Client: The site poses a mixed problem. It is a long helical surface where greasy patches sit among glutamines, acids and a few basic residues, so a binder has to cover the oily parts without stranding the polar ones. The target is FliT, a flagellar protein from Paenibacillus, and the binder is an 86-residue minibinder. Here are the two sequences.

Target, FliT: MVSVHEMQLLEQLLDVTKQISMLVFDQEESLEQLTILQATQDELREQLDQLGFSAQTADASAKAIIAECFQLEQSIQKRLQLEQNMIKAEINKLQAGNLMKNRYQQAYSQVEGYFIDNKK
Starting binder: DSSLSDFISYVYAIASNIDEELEKQLEEEIEKVKEEGEDDEEKEREIRRLEARLEILKIYRNKMFFLAILEYLLEQIEEEEEEEEE

In silico complex, binder last:
Amino acid sequence: MVSVHEMQLLEQLLDVTKQISMLVFDQEESLEQLTILQATQDELREQLDQLGFSAQTADASAKAIIAECFQLEQSIQKRLQLEQNMIKAEINKLQAGNLMKNRYQQAYSQVEGYFIDNKK
Amino acid sequence: DSSLSDFISYVYAIASNIDEELEKQLEEEIEKVKEEGEDDEEKEREIRRLEARLEILKIYRNKMFFLAILEYLLEQIEEEEEEEEE
Repeated sequence: MVSVHEMQLLEQLLDVTKQISMLVFDQEESLEQLTILQATQDELREQLDQLGFSAQTADASAKAIIAECFQLEQSIQKRLQLEQNMIKAEINKLQAGNLMKNRYQQAYSQVEGYFIDNKK
Repeated sequence: DSSLSDFISYVYAIASNIDEELEKQLEEEIEKVKEEGEDDEEKEREIRRLEARLEILKIYRNKMFFLAILEYLLEQIEEEEEEEEE
């Protein structure tokens, strides 16, 4: 059987996970909140681990919470993977541009680097 | 009795291999932006944008870890349900 404290932690975990699922990841304020909420998830998970929580002895209510957290987390992970893919493409473009700039700067001097920076 | 803790450590090691290079690459780009150009509001905005992307990458790595924990818990539940249904 799940203790009252364990159930409270599970309910808080679900609530935090739902809040994360509602965030829009491309806004700066949402990322700050996402970081805070993720730290809260980690803290709640750590507290469950310290209590020795066992899914094998969980009642139906606790099992339902875990299943819902898992479904939400999968959706969150898929959204974050899309963001990761876009970031990877962006970095590849930046590195390709930096490689060309570095070769060009090696050939011509600091004056050329100045022109590149001003065009930004 | 620390089987969950051992599993967490194992999955964390696997998750830390996922695109850690990408995080390092982005950290290098952020340092380049900090060192280059004029210290104006445009530069500061670019740094914040790139740091936000770095936070997304760190969050993604952590989510792989957290998802593995939840998957492990669900596997424990499913094993118990199968045995009870008989």

Consultant: Keep in mind that every structure and every binding verdict we discuss is computed; nobody has measured any of it. The starting binder is the first parent sequence, and an edit is carried forward only if predicted binding improves. Two binder helices make nearly all the contacts.

Client: Round one is on helix 2. Is it true that E to V at position 71 would leave binding to the target unaffected?

Consultant: Yes, predicted binding is essentially unaffected, and the parent sequence stays as it is. The binder's E71 lies against the target's F70, and V71 does the same. Probably the contact asks only for some bulk beside an aromatic ring, not for a charge.

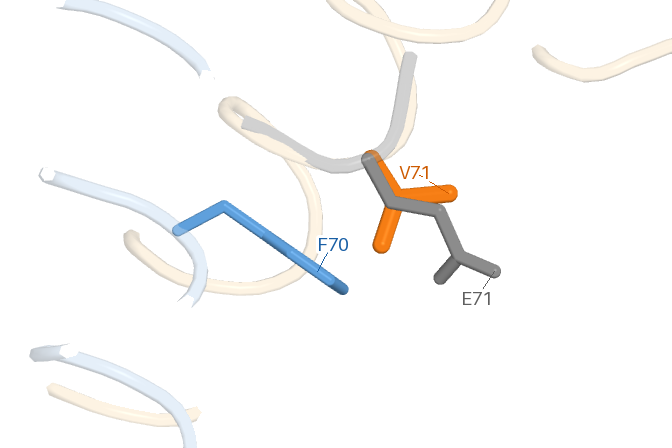
E71V in close-up beside the target's F70, with the old side chain gray, the new one orange and the target blue. Only one of the repeated predictions is pictured each time, with dashes for its possible hydrogen bonds; the description keeps to bonds found in a majority of the models.

Client: What happens to binding if we go with three edits together: L to I at position 22 on helix 1, plus I to Y at position 69 and I to V at position 77 on helix 2?

Consultant: Nothing much; the prediction is roughly unchanged, so the parent sequence stands. L22 touches the target's Q84, K88 and I91, while I22 keeps only K88. Y69 still rests on R45, as I69 did. V77 holds A55 and K63 but lets go of I66, though L73 of the binder picks I66 up. Small losses and gains may be offsetting each other, but the trio can't be separated.

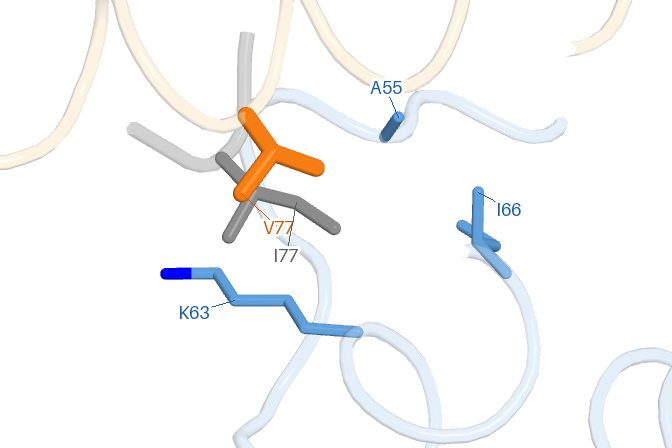
I77V in close-up, with the target's A55, K63 and I66.

Client: Position 36 is in the loop between the helices. If the E to R variant at position 36 were made, would it lose grip on the target?

Consultant: No, its predicted grip stays about the same, and the parent sequence is kept. E36 forms a salt bridge with the target's K101. R36 carries the same sign of charge as that lysine and has no steady partner. Losing the bridge at so little cost suggests it contributes little.

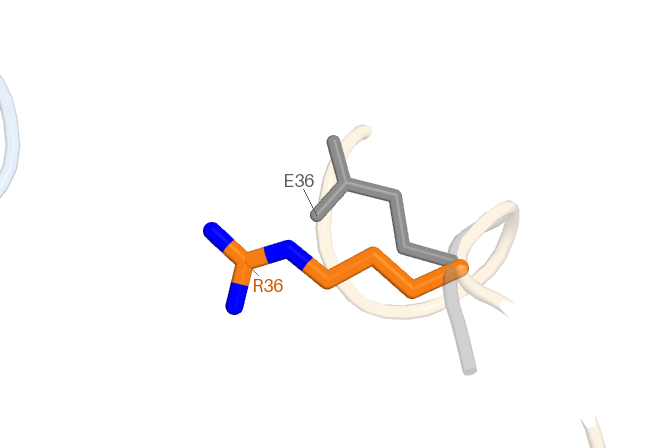
E36R in close-up, the old binder laid onto the new pose, with no target residue close enough to be drawn.

Client: Should L to A at position 70, on helix 2, go into the affinity-maturation round?

Consultant: No; it is predicted to weaken binding, and the parent sequence stays. L70 sits against the target's C69, F70 and E73. With A70 the model no longer settles on a trustworthy placement, so there are no new contacts to read. The likely reason is size: alanine is too short to cover the greasy surface that leucine fills.

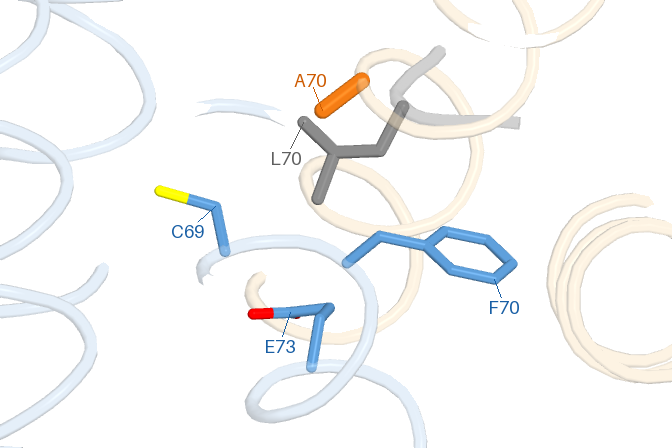
L70A in close-up, the variant laid onto the parent's pose, with the target's C69, F70 and E73.

Client: Is it true that K to E at position 32, on helix 1, would leave binding to the target unaffected?

Consultant: Yes, as far as the prediction can tell, so the parent sequence is unchanged. K32 only grazes the target's N98, whereas E32 hydrogen-bonds to it. Elsewhere, the binder's I59 stops packing against Q38. One polar contact at the margin seems too little to shift the balance.

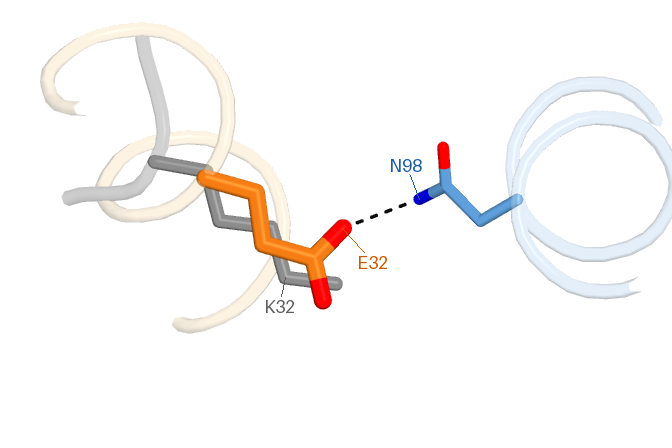
K32E in close-up beside the target's N98.

Client: What happens to binding if we go with F to L at position 65, E to L at position 71 and L to Y at position 74, all on helix 2?

Consultant: It holds roughly level by prediction, and the parent sequence stays. F65 has only a light touch on the target's R45, and L65 has no steady contact. L71 still covers F70. Y74 keeps A67 and F70 but gives up I66. Two salt bridges appear, D19 with K88 and E80 with K63, while N62 loses its contacts with Q38 and D42. Gains and losses may cancel, but no single edit can be judged from this.

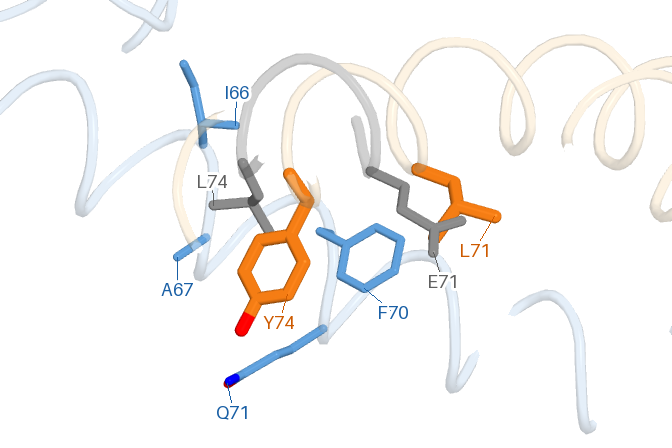
L74Y and E71L in close-up, with the target's I66, A67, F70 and Q71.

Client: Position 62 is on helix 2, facing polar residues. If the N to H variant at position 62 were made, would it lose grip on the target?

Consultant: No, its grip is expected to stay the same, and the parent sequence is retained. N62 packs on the target's Q38 and hydrogen-bonds to D42. H62 packs on both and hydrogen-bonds to both. Both side chains are polar and can hydrogen-bond, which probably makes them near equivalents here.

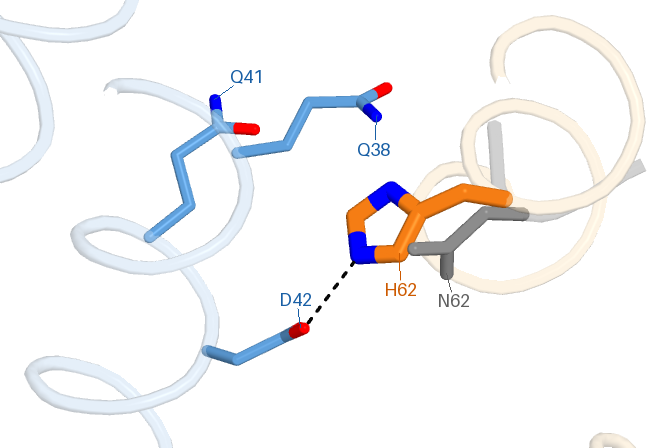
N62H in close-up, with the target's Q38, Q41 and D42.

Client: Should I to L at position 8 on helix 1, R to V at position 53 and E to K at position 71, the last two on helix 2, go into the affinity-maturation round?

Consultant: No; together they are predicted to undermine binding badly, so the parent sequence stays. I8 merely brushes the target's R45, and E71 packs on F70. R53 does more, lying against I87 and forming a salt bridge with E90. The variant has no dependable pose, so its contacts can't be compared. Valine can't pair with an acid, which makes R53V a natural suspect, but this round doesn't isolate it.

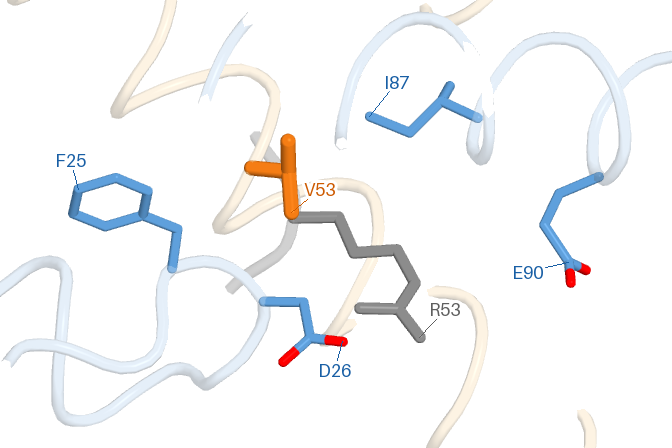
R53V in close-up, with the target's F25, D26, I87 and E90.

Client: Is it true that I to A at position 59, in the middle of helix 2, would leave binding to the target unaffected?

Consultant: No, predicted binding rises, and A59 joins the parent sequence. I59 packs on the target's L34, Q38 and L80. A59 keeps L34 and L80, and its backbone now hydrogen-bonds to Q38. N62 also gains a hydrogen bond to Q38, and K63 reaches I20 and Q77. Perhaps a smaller side chain leaves this polar glutamine freer to hydrogen-bond.

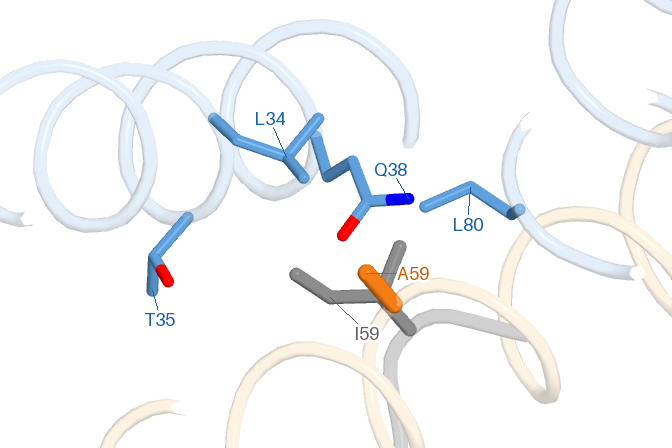
I59A in close-up, with the target's L34, T35, Q38 and L80.

Client: Now the aromatic on helix 2. What happens to binding if we go with F to I at position 66?

Consultant: Binding gets weaker by prediction, and the parent sequence, with A59, is kept. F66 spans the target's L13, Q41, R45 and E73, but I66 touches only R45 and E73. The hydrogen bonds from A59 and N62 to Q38 disappear too. Isoleucine is smaller than phenylalanine and has no polar group to make up for lost coverage.

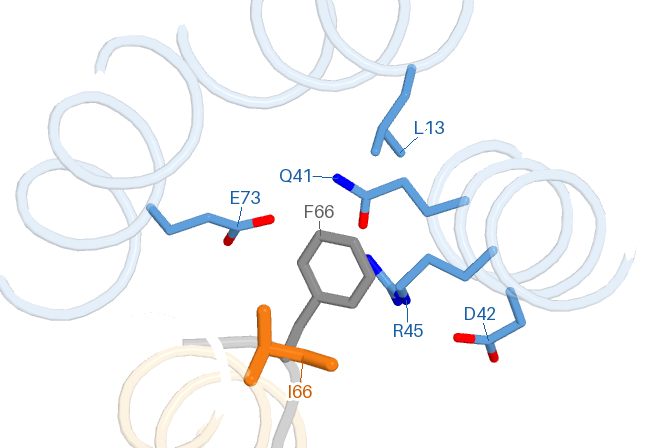
F66I in close-up, with the target's L13, Q41, D42, R45 and E73.

Client: If the K to T variant at position 63, also on helix 2, were made, would it lose grip on the target?

Consultant: No, its grip is predicted to tighten, and T63 enters the parent sequence. That is surprising from the contacts alone. K63 has a salt bridge with the target's E73, a hydrogen bond to Q41 and packing on six residues. T63 drops the bridge, hydrogen-bonds to Q38 and packs on E73, I76, Q77 and L80. A small, neutral side chain may suit this partly greasy pocket better than a long charged one, but the contacts don't settle it.

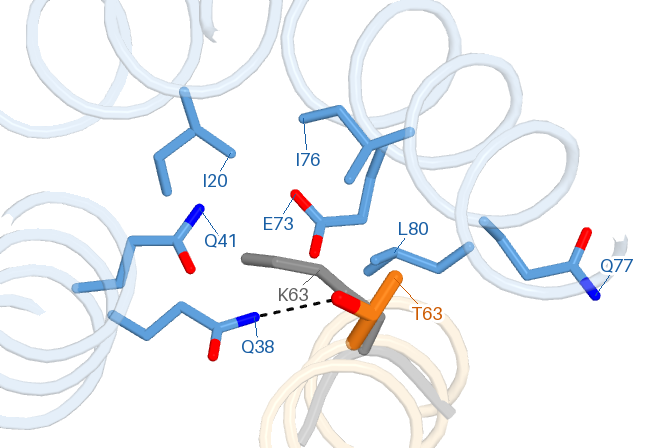
K63T in close-up, with the target's I20, Q38, Q41, E73, I76, Q77 and L80.

Client: Should F to N at position 66 go into the affinity-maturation round?

Consultant: Optional; predicted binding seems unaffected, so the parent sequence keeps F66. In this parent, F66 packs on the target's L13, Q41 and E73. N66 gives up L13 but hydrogen-bonds to Q41, R45 and E73. Those polar contacts plausibly repay the lost greasy cover, something isoleucine could not do.

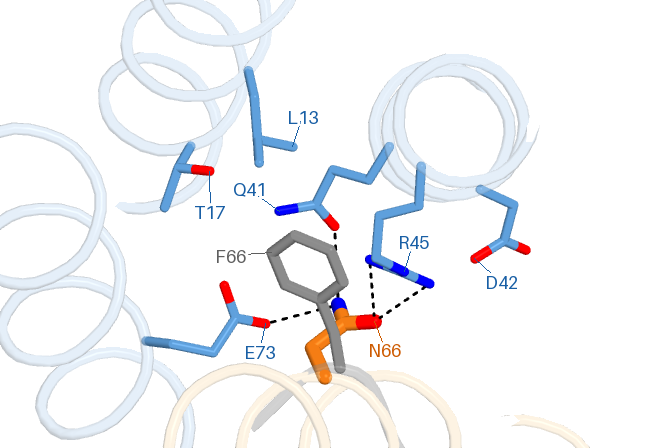
F66N in close-up, with the target's L13, T17, Q41, D42, R45 and E73.

Client: The neighbours have changed since we looked at position 62. Is it true that N to H at position 62 would leave binding to the target unaffected now?

Consultant: Yes, the prediction is again about level, and N62 stays in the parent sequence. N62 packs on and hydrogen-bonds to the target's Q38. H62 does both, and adds a hydrogen bond to D42 and contact with Q41. Meanwhile T63 loses its hydrogen bond to Q38 and its packing on I76 and L80. What histidine gains, its neighbour may be giving back.

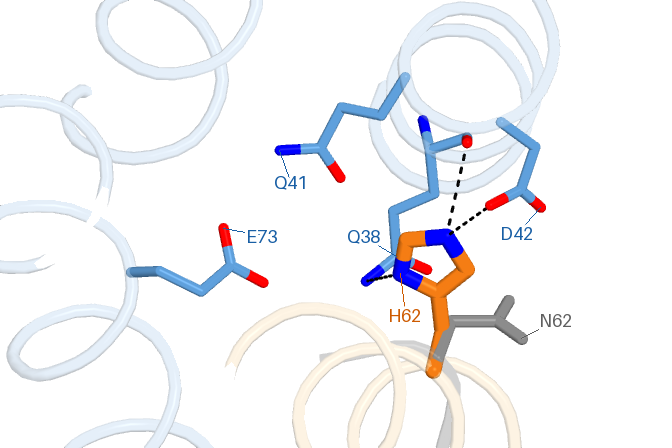
N62H in close-up on the updated parent, with the target's Q38, Q41, D42 and E73.

Client: What happens to binding if we go with L to V at position 67 on helix 2?

Consultant: Nothing really; it is predicted to be roughly unchanged, so L67 remains in the parent sequence. Leucine and valine touch the same four target residues: F70, E73, Q74 and Q77. Both are greasy and similar in size, which probably explains the tie. T63 again loses some contacts, while I77, E80 and E81 each gain one.

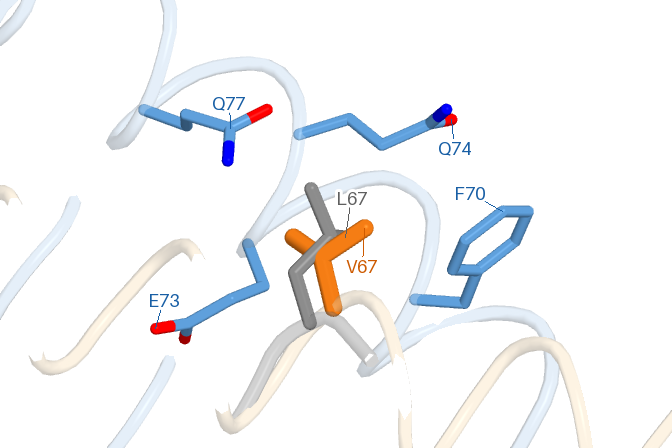
L67V in close-up, with the target's F70, E73, Q74 and Q77.

Client: If a variant with L to Y at position 4, L to Q at position 22 and E to D at position 42 were made, would it lose grip on the target? The first two are on helix 1, the third on helix 2.

Consultant: No, its grip is predicted to tighten, and all three edits join the parent sequence. L4 has no steady contact, while Y4 packs on the target's D49 and hydrogen-bonds to it. Q22 keeps K88 and I91 but drops Q84. Position 42 touches nothing steadily before or after. D19 also gains a salt bridge with K88. Tyrosine's new polar contact is the clearest local gain, but the credit belongs to the set.

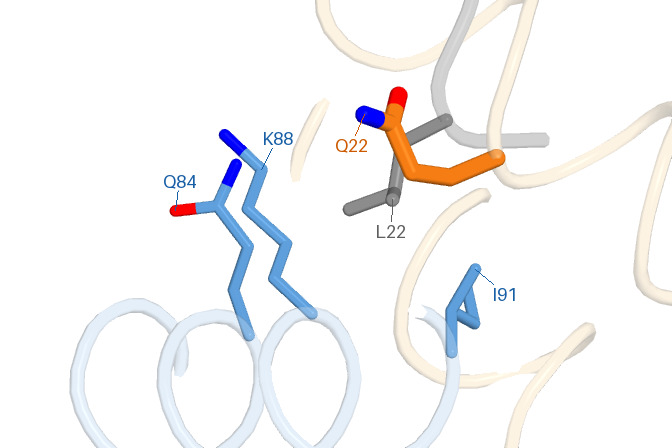
L22Q in close-up, with the target's Q84, K88 and I91.

Client: Should Y to F at position 4, R to N at position 53 and A to L at position 59 go into the affinity-maturation round?

Consultant: No; the trio is predicted to undermine binding severely, and the parent sequence stays. F4 still packs on the target's D49 but loses the hydrogen bond. N53 keeps I87 and swaps the salt bridge with E90 for a hydrogen bond. L59 packs on L31, L34, T35 and Q38, and its backbone still bonds to Q38. The loss of a charge pair may hurt, but the contacts can't divide the blame or fully explain so large a fall.

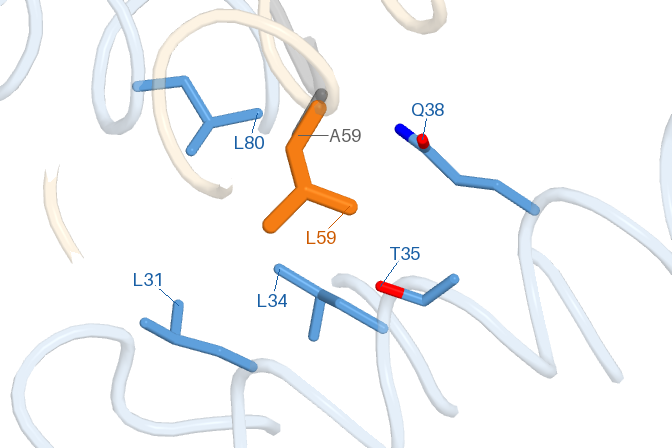
A59L in close-up, with the target's L31, L34, T35, Q38 and L80.

Client: Which sequence comes out best overall?

Consultant: The current parent sequence, which carries L4Y, L22Q, E42D, I59A and K63T. It is predicted to bind far better than the starting binder.

Final binder: DSSYSDFISYVYAIASNIDEEQEKQLEEEIEKVKEEGEDDEDKEREIRRLEARLEILKAYRNTMFFLAILEYLLEQIEEEEEEEEE

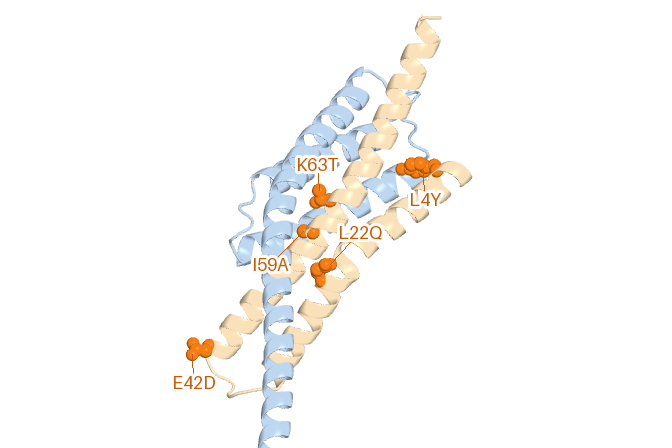
The whole final complex, target pale blue and binder pale orange, with the side chains that differ from the start as orange spheres.

Client: So what does this target want from a binder?

Consultant: The predictions favor a helix 2 that changes character along its length. At position 70 they want a full-sized greasy side chain against C69 and F70; alanine is too small. Position 67 also sits on greasy and polar neighbours, and leucine or valine serves. Position 66 takes either a broad aromatic or a polar asparagine that hydrogen-bonds, but isoleucine does neither job.

Around Q38, small and polar looks best. Alanine beats isoleucine at 59, threonine beats lysine at 63, and asparagine or histidine works at 62. Leucine at 59 appeared only in a trio that failed, so the case against it is suggestive.

Keep arginine at 53, facing I87 and E90. Both rounds that replaced it fell far, though always with other edits alongside. On helix 1, tyrosine at 4 and glutamine at 22 are favored as part of a set, not proven singly.

Position 71 accepts glutamate or valine, and the contacts at 32 and 36 look dispensable. The things to avoid are cutting back the greasy contact at 70, trading 66 for a smaller side chain with no polar group, and assuming that more contacts or an extra salt bridge must mean tighter predicted binding. Lysine at 63 had both, and threonine still came out ahead.